The starting design was a nanobody (VHH) of 122 residues, modelled against a DUF3253 domain-containing protein from Didymodactylos carnosus, of which the sequence used may be a single domain. All structures and effects described here came from computational prediction of the interface, not from measurement.

Target sequence: MSIVRIDSIAIRDSLLKFGEKRGLTKTFCPSEVARQLYGEKDEGWRELMQPVRDEAKKLINENLLVCIQQGQITDIEKARGPIRLQIKK

Starting design: EVQLQASGGGLVQAGGSLRLSCAASGSNATFLVMAWYRQSPGKERELVAKSSSRGITYADSVKGRFTISNDAAKNTVDLQMNSLKPEDTAVYYCNALVFTIVGGGLVFDLVWGQGTQVTVSS

Predicted structure:
Amino acid sequence: MSIVRIDSIAIRDSLLKFGEKRGLTKTFCPSEVARQLYGEKDEGWRELMQPVRDEAKKLINENLLVCIQQGQITDIEKARGPIRLQIKK
Amino acid sequence: EVQLQASGGGLVQAGGSLRLSCAASGSNATFLVMAWYRQSPGKERELVAKSSSRGITYADSVKGRFTISNDAAKNTVDLQMNSLKPEDTAVYYCNALVFTIVGGGLVFDLVWGQGTQVTVSS
């Protein structure tokens, strides 16, 4: 029996690690973070998408990430459809 | 803290039935995903059945024979297994993604239960 805890600290850490791995020239999808935190092959990672987006908003407000759609920085609060994230320097 | 315990396994003849139960204890958690997995010797663990807000999914190999159901009042997730075959022999595990609200924030836990052995003889 095992338990893996996924809280705001874990989500924040994963977002920043993905951003650093991709660097200043590449983006990553929030779903990559949700899938990594969930760890299983089934689609249950989708239940983590809103928590991941919520933490990404905090990081954007701290000027640590930006939200990208179709190659343009956009407001994550107003974005519709798929978004990408990128580390900010 | 949520704990999961799978039970109901055993030895059964091919064509028989078993009902597995996964009991949850230890918290006021809300279940987002509830799933049954199985693992045979020398093979990777595979999804058997899953229930979530997005519906129910079954592995192709068990469709029409297995039924997942849940009872929120008892905090159990059951797997009814009918028309059992020797290839269904495995250790069956239940798994859940749960959350609780703590001080206005959400905490998510991915929990695996202890397994229960199912053996189907020819």

Residues are numbered sequentially along each chain, not by an antibody scheme. The binder lay against a strand near the target's N-terminus, with Phe108 and Leu110 of CDR3 and framework Trp112 forming backbone hydrogen bonds to target Ile6, Val4 and Ser2, respectively. Binder Asp109 made a salt bridge to Arg5 on the same strand. On the target's helices, binder Phe108 rested against Leu48 and Pro51, Leu110 against Tyr38, and Leu97 against Tyr38, Glu47 and Leu48.

A more polar patch involved a charged target loop, whose Glu40, Lys41 and Glu43 formed salt bridges with binder Arg45, Glu44 and Lys50, respectively. Each trial made one edit to the best design so far, called the reference, and was compared with it.

## Trial 1: Leu110→Tyr

With Leu110→Tyr in CDR3, the design was expected to be a weaker binder than the start. The leucine had paired its backbone with target Val4 and set its side chain against target Tyr38. The variant could not be placed reliably on the target, so its contacts were uncertain, but the longer, rigid ring may have been hard to accommodate.

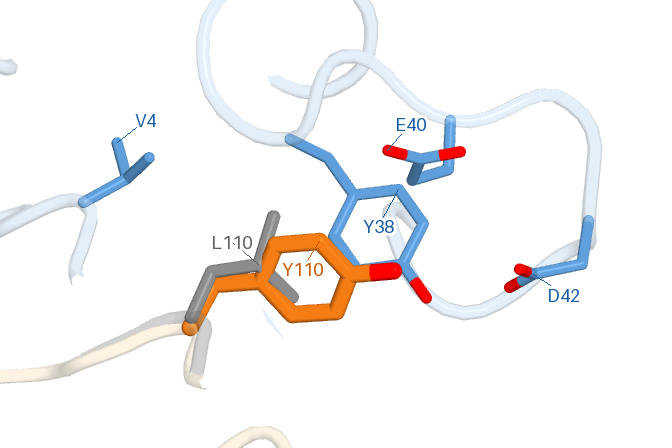
Leu110→Tyr, with the old side chain in gray, the new one in orange, and target Val4, Tyr38, Glu40 and Asp42 in blue. These views use one predicted model apiece and draw its polar contacts as dashes; the discussion ignores those that don't recur across predictions.

## Trial 2: Val33→Ile

Val33→Ile in CDR1 was expected to give a stronger binder, and this design became the reference. Valine had only grazed target Tyr38, Gly44 and Glu47, whereas isoleucine packed against all three, suggesting that its extra carbon filled a small gap. Elsewhere, binder Arg54 gained a salt bridge to target Glu47 and lost its close like-charge approach to target Arg46, while binder Arg45 and Trp112 lost their polar bonds to target Glu40.

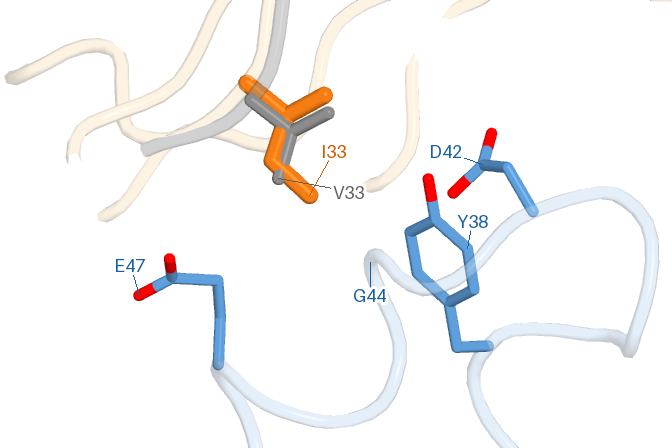
Val33→Ile beside target Tyr38, Asp42, Gly44 and Glu47.

## Trial 3: Leu110→Ala

The Leu110→Ala variant was expected to be a weaker binder than the new reference. It adopted a different pose, in which the backbone of residue 110 bonded to target Ser2 instead of Val4 and the contact with target Tyr38 was gone. A methyl group was probably too small to anchor the strand in its original position.

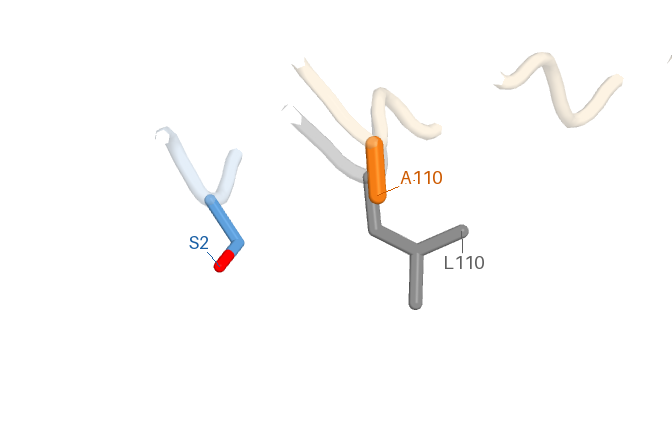
Leu110→Ala near target Ser2, with the old binder laid onto the new pose.

## Trial 4: Leu110→Tyr

Tried again with Ile33 present, Leu110→Tyr was expected to yield a far weaker binder. Once more, no dependable pose replaced the one in which leucine met target Val4 and Tyr38. The added packing in CDR1 evidently did not make tyrosine acceptable here.

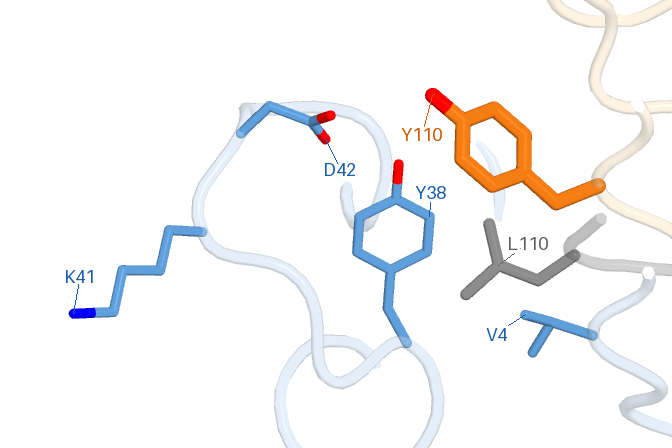
Leu110→Tyr with target Val4, Tyr38, Lys41 and Asp42.

## Trial 5: Asp109→Glu

Asp109→Glu in CDR3 produced a design expected to be a much weaker binder. Aspartate had lain against target Ile3 and formed a salt bridge with target Arg5, but the glutamate variant had no trustworthy placement. Because the charge was unchanged, the result suggested that this position depended on the short reach of aspartate.

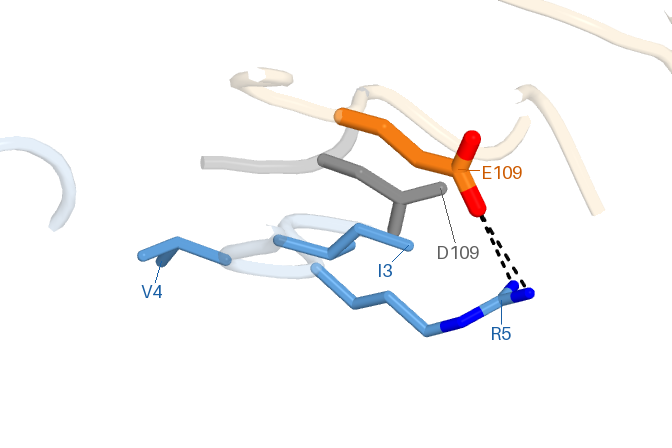
Asp109→Glu alongside target Ile3, Val4 and Arg5.

## Trial 6: Leu110→Thr

After Leu110→Thr, the nanobody was expected to be a far weaker binder. Its position on the target was uncertain, so the contacts leucine had made with target Val4 and Tyr38 could not be confirmed. Threonine generally suits strands, but it is shorter and more polar than leucine and probably could not supply the same hydrophobic packing.

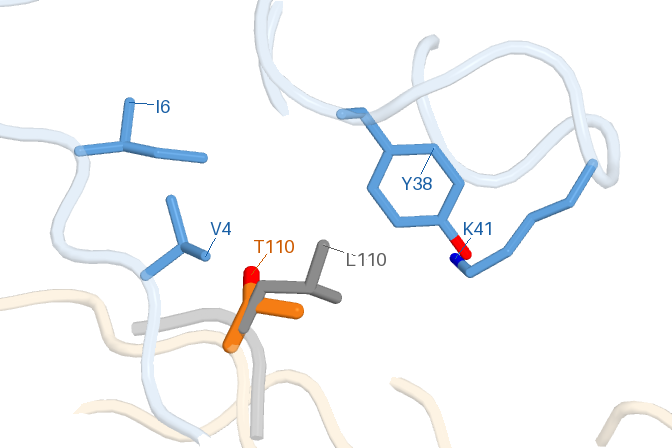
Leu110→Thr with target Val4, Ile6, Tyr38 and Lys41, the variant laid onto the earlier design's pose.

## Trial 7: Ile33→Pro

Ile33→Pro was expected to make the design a weaker binder. Proline kept no persistent contact where isoleucine had met target Tyr38, Gly44 and Glu47, and binder Leu97 also parted from Tyr38. Gains elsewhere, including a salt bridge from binder Arg45 to target Glu40, did not compensate. Like valine, proline probably lacked reach, and its ring may also have constrained the backbone.

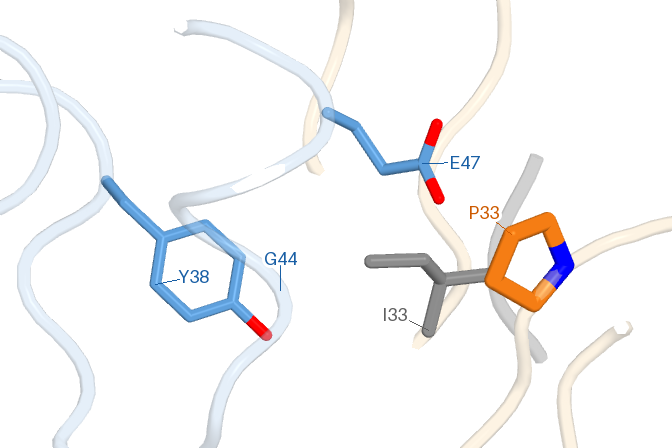
Ile33→Pro beside target Tyr38, Gly44 and Glu47.

## Trial 8: Leu32→Tyr

The neighbouring CDR1 edit, Leu32→Tyr, was expected to give a far weaker binder. Leucine had only brushed target Glu47 in the reference, while tyrosine packed against it and formed a hydrogen bond. However, binder Arg54 lost its salt bridge to that glutamate, and binder Glu1 and Leu97 lost contact with target Ile3 and Tyr38, respectively. The new bond may have come at the expense of a better overall arrangement.

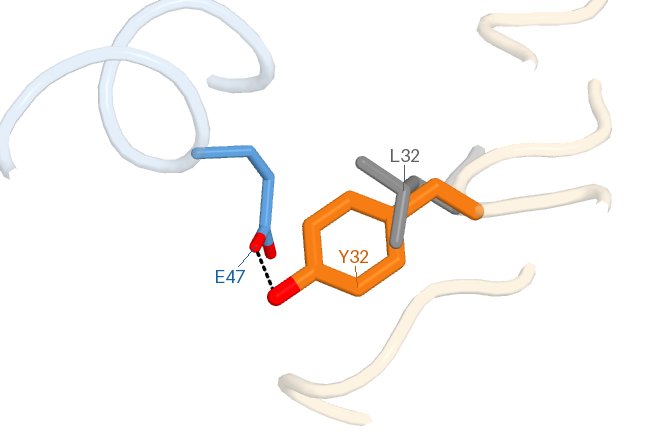
Leu32→Tyr next to target Glu47.

## Trial 9: Leu97→Tyr

With Leu97→Tyr in CDR3, a much weaker binder was expected. Leucine had nestled against target Tyr38 and Glu47, and the variant could not be positioned with confidence. A plausible explanation was that this helical surface suited a compact nonpolar side chain better than a large ring with a polar tip.

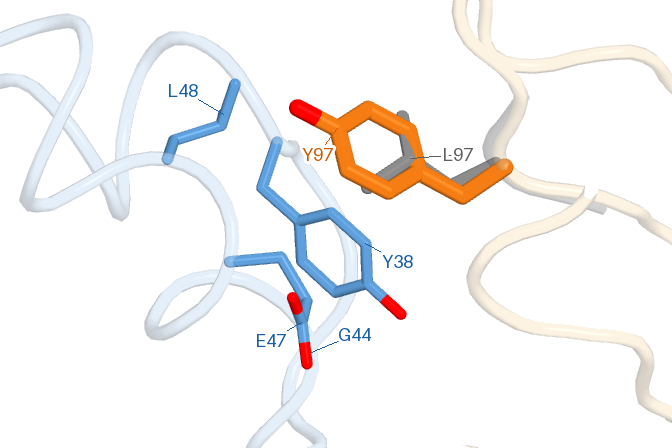
Leu97→Tyr among target Tyr38, Gly44, Glu47 and Leu48.

## Trial 10: Leu110→Trp

The design carrying Leu110→Trp was expected to be a far weaker binder. The pose shifted, and tryptophan made a hydrogen bond to target Asp42 in place of leucine's contacts with target Val4 and Tyr38. Binder Lys50 lost its salt bridge to Asp42, and binder Ile33 came away from Tyr38. With smaller, polar and aromatic replacements all disfavored, position 110 appeared to need both the size and the hydrophobicity of leucine.

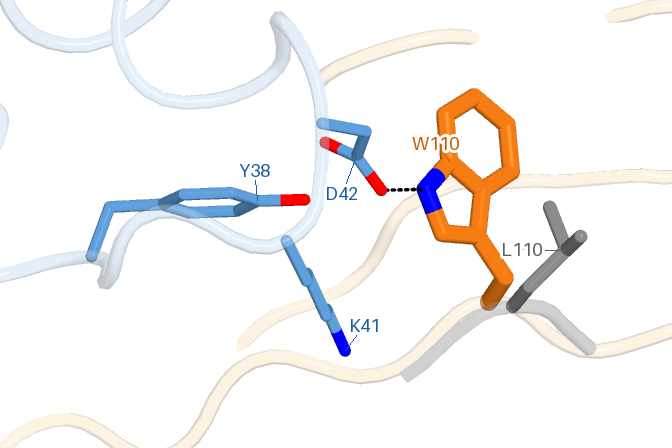
Leu110→Trp with target Tyr38, Lys41 and Asp42, the old binder laid onto the new pose.

## Trial 11: Val107→Glu

Val107→Glu in CDR3 was expected to result in a weaker binder. Valine had rested against target Arg5 and Asp7, which carry opposite charges. Glutamate formed a salt bridge with the arginine but also came close to the aspartate, and that repulsion may have offset the attraction. Binder Lys50 and Leu97 also lost their packing against target Asp42 and Tyr38, respectively.

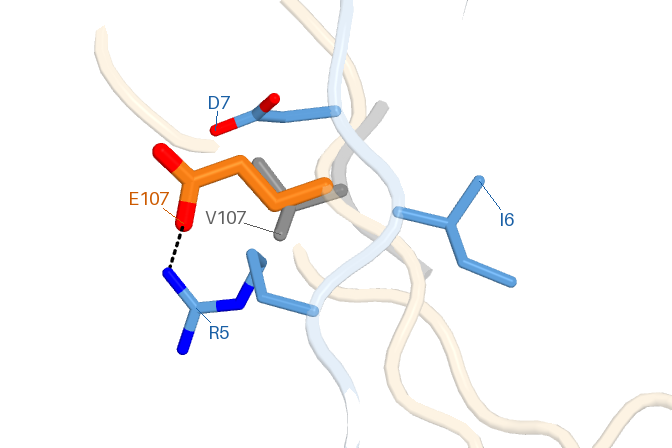
Val107→Glu alongside target Arg5, Ile6 and Asp7.

## Trial 12: Val98→Ile

The CDR3 edit Val98→Ile left a design expected to be a weaker binder than the reference. Neither residue touched the target consistently. Binder Arg54 lost its salt bridge to target Glu47 and approached the like charge of target Arg46, which pointed to an indirect effect, although the contacts did not show how it arose.

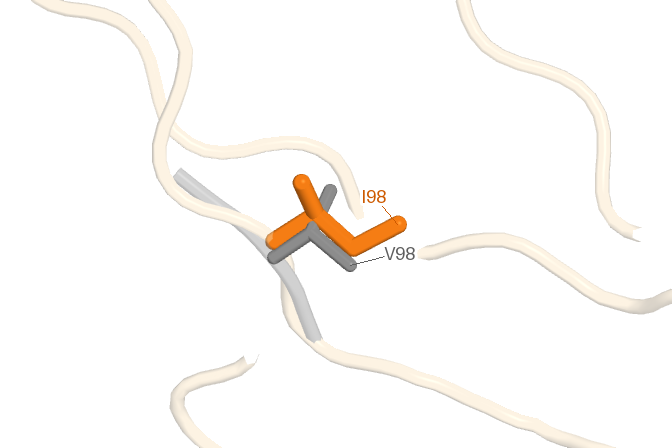
Val98→Ile, with no target residue close enough to be drawn.

## Trial 13: Phe108→Tyr

With Phe108→Tyr in CDR3, the design was expected to be a far stronger binder, and it became the reference, retaining Ile33. Tyrosine preserved phenylalanine's backbone bond to target Ile6 and its packing against target Ile6, Leu48 and Pro51, a nonpolar patch well suited to an aromatic ring. No bond from the added hydroxyl to the target was seen.

The differences lay elsewhere. Binder Tyr37 gained a hydrogen bond to target Tyr38 and contact with target Glu40, and binder Arg45 recovered its salt bridge to Glu40, while some packing was lost, including that of binder Ile33 against Tyr38. The framework may have settled more favorably, but the local contacts did not explain so large a gain.

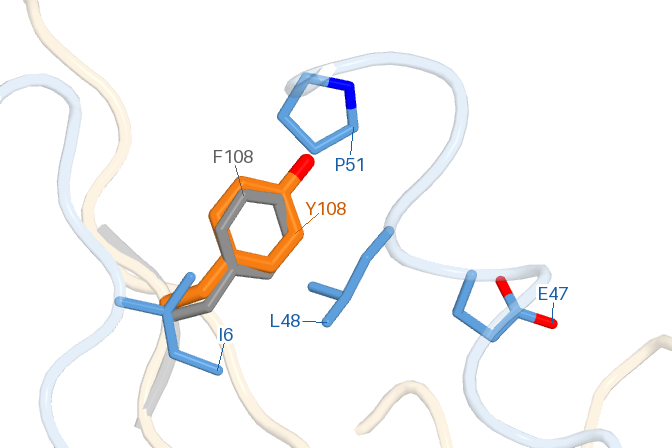
Phe108→Tyr with target Ile6, Glu47, Leu48 and Pro51.

## Trial 14: Val102→Ile

Val102→Ile in CDR3 was expected to give a binder of about the same strength, and it was not kept. Neither side chain made lasting contact with the target, so the extra carbon presumably had no gap at the interface to fill.

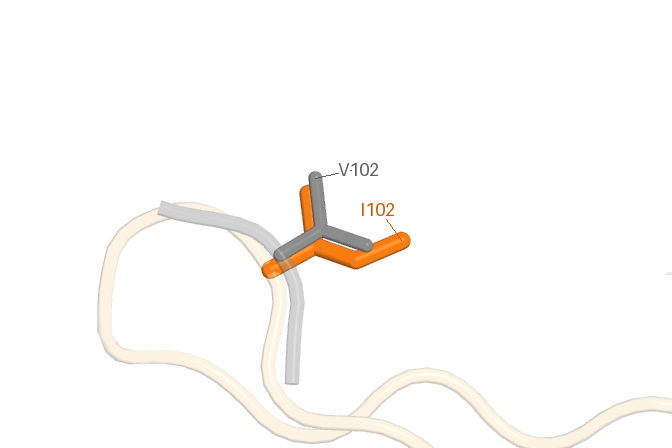
Val102→Ile, with no target residue near enough to show.

## Trial 15: Thr30→Asn

After Thr30→Asn in CDR1, expected binding was essentially unchanged, and the reference stood. One small polar residue replaced another, and neither engaged the target steadily.

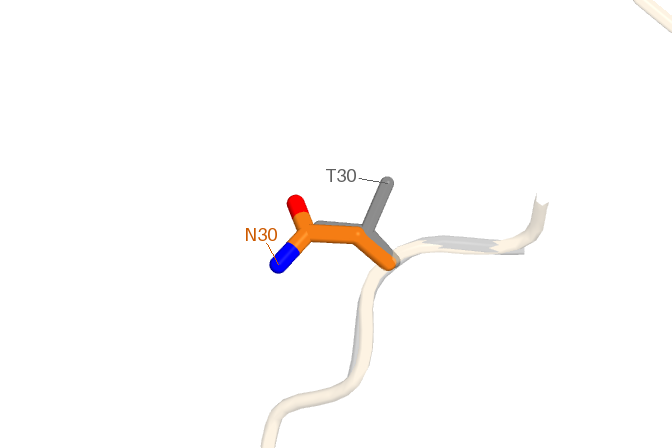
Thr30→Asn, with no target residue within drawing range.

## Trial 16: Leu97→Gln

The Leu97→Gln variant was expected to be a far weaker binder. In the reference, leucine lay against target Glu47 and Leu48, whereas no reliable pose emerged for glutamine. Glutamine is close to leucine in size, so this result, together with that for tyrosine, suggested that polarity was poorly tolerated here.

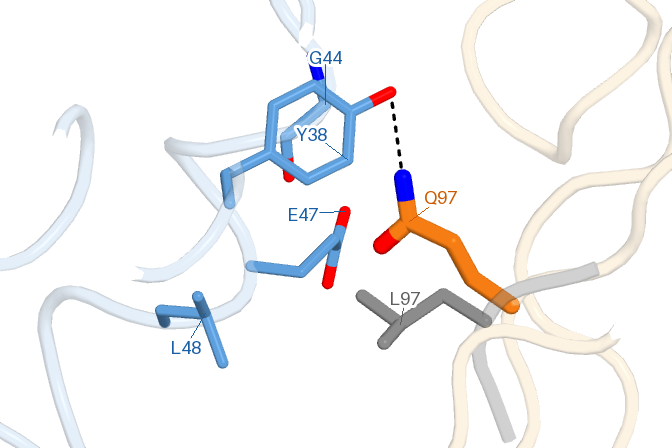
Leu97→Gln among target Tyr38, Gly44, Glu47 and Leu48.

## Trial 17: Phe99→Lys

Phe99→Lys in CDR3 was expected to produce a stronger binder, and the edit was kept. Neither residue had a stable contact with the target, and the only change noted was that binder Tyr108 no longer packed against target Ile6, although their backbone bond remained. Lysine generally suits solvent exposure better than phenylalanine, but the contacts did not explain the improvement.

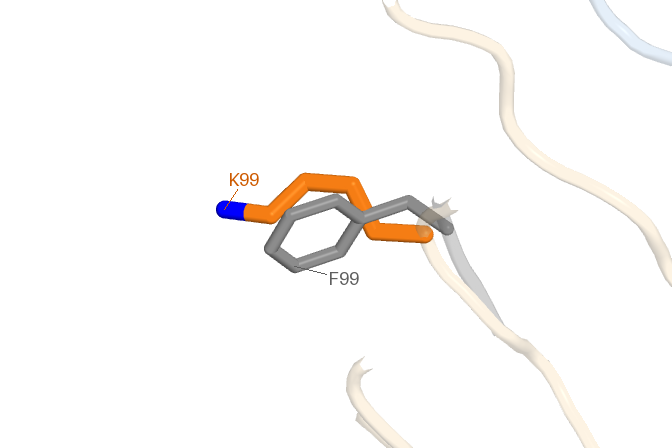
Phe99→Lys, with no target residue close enough to appear.

## The final design and what the target favors

The best design overall combined Val33→Ile, Phe108→Tyr and Phe99→Lys. It was expected to be a far stronger binder than the start, and its interface was predicted with confidence.

Final design: EVQLQASGGGLVQAGGSLRLSCAASGSNATFLIMAWYRQSPGKERELVAKSSSRGITYADSVKGRFTISNDAAKNTVDLQMNSLKPEDTAVYYCNALVKTIVGGGLVYDLVWGQGTQVTVSS

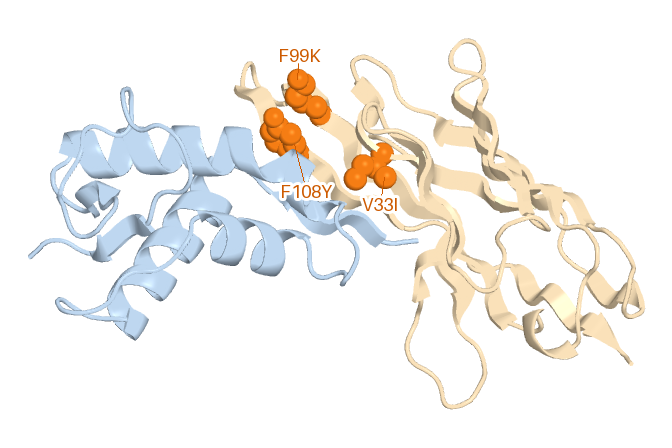
The final complex, with the target in pale blue, the binder in pale orange and the side chains that differ from the start as orange spheres.

The predictions favored a binder whose residues 108, 110 and 112 paired their backbones with target Ile6, Val4 and Ser2, supported by closely fitted side chains. Among the residues tried, the preferred ones were tyrosine at 108 against target Leu48 and Pro51, the short aspartate at 109 for target Arg5, and leucine at 110 against target Tyr38. The helical surface around target Glu47 favored medium-sized aliphatic residues, namely binder Ile33 and Leu97. Around this core, binder Glu44, Arg45, Lys50 and Arg54 formed salt bridges with target Lys41, Glu40, Asp42 and Glu47, respectively, although no trial edited them. Away from direct contact, lysine was preferred at 99 and valine at 98, while 30 and 102 tolerated conservative edits.

The predictions disfavored smaller or aromatic residues at binder position 110, a longer acid at 109, polar or bulky residues at 97, and proline at 33. They also argued against tyrosine at 32 and against glutamate at 107, next to target Asp7. Each of those two edits made a new polar bond to the target yet lowered predicted binding, so a new contact was best judged together with the repulsions and losses that accompanied it.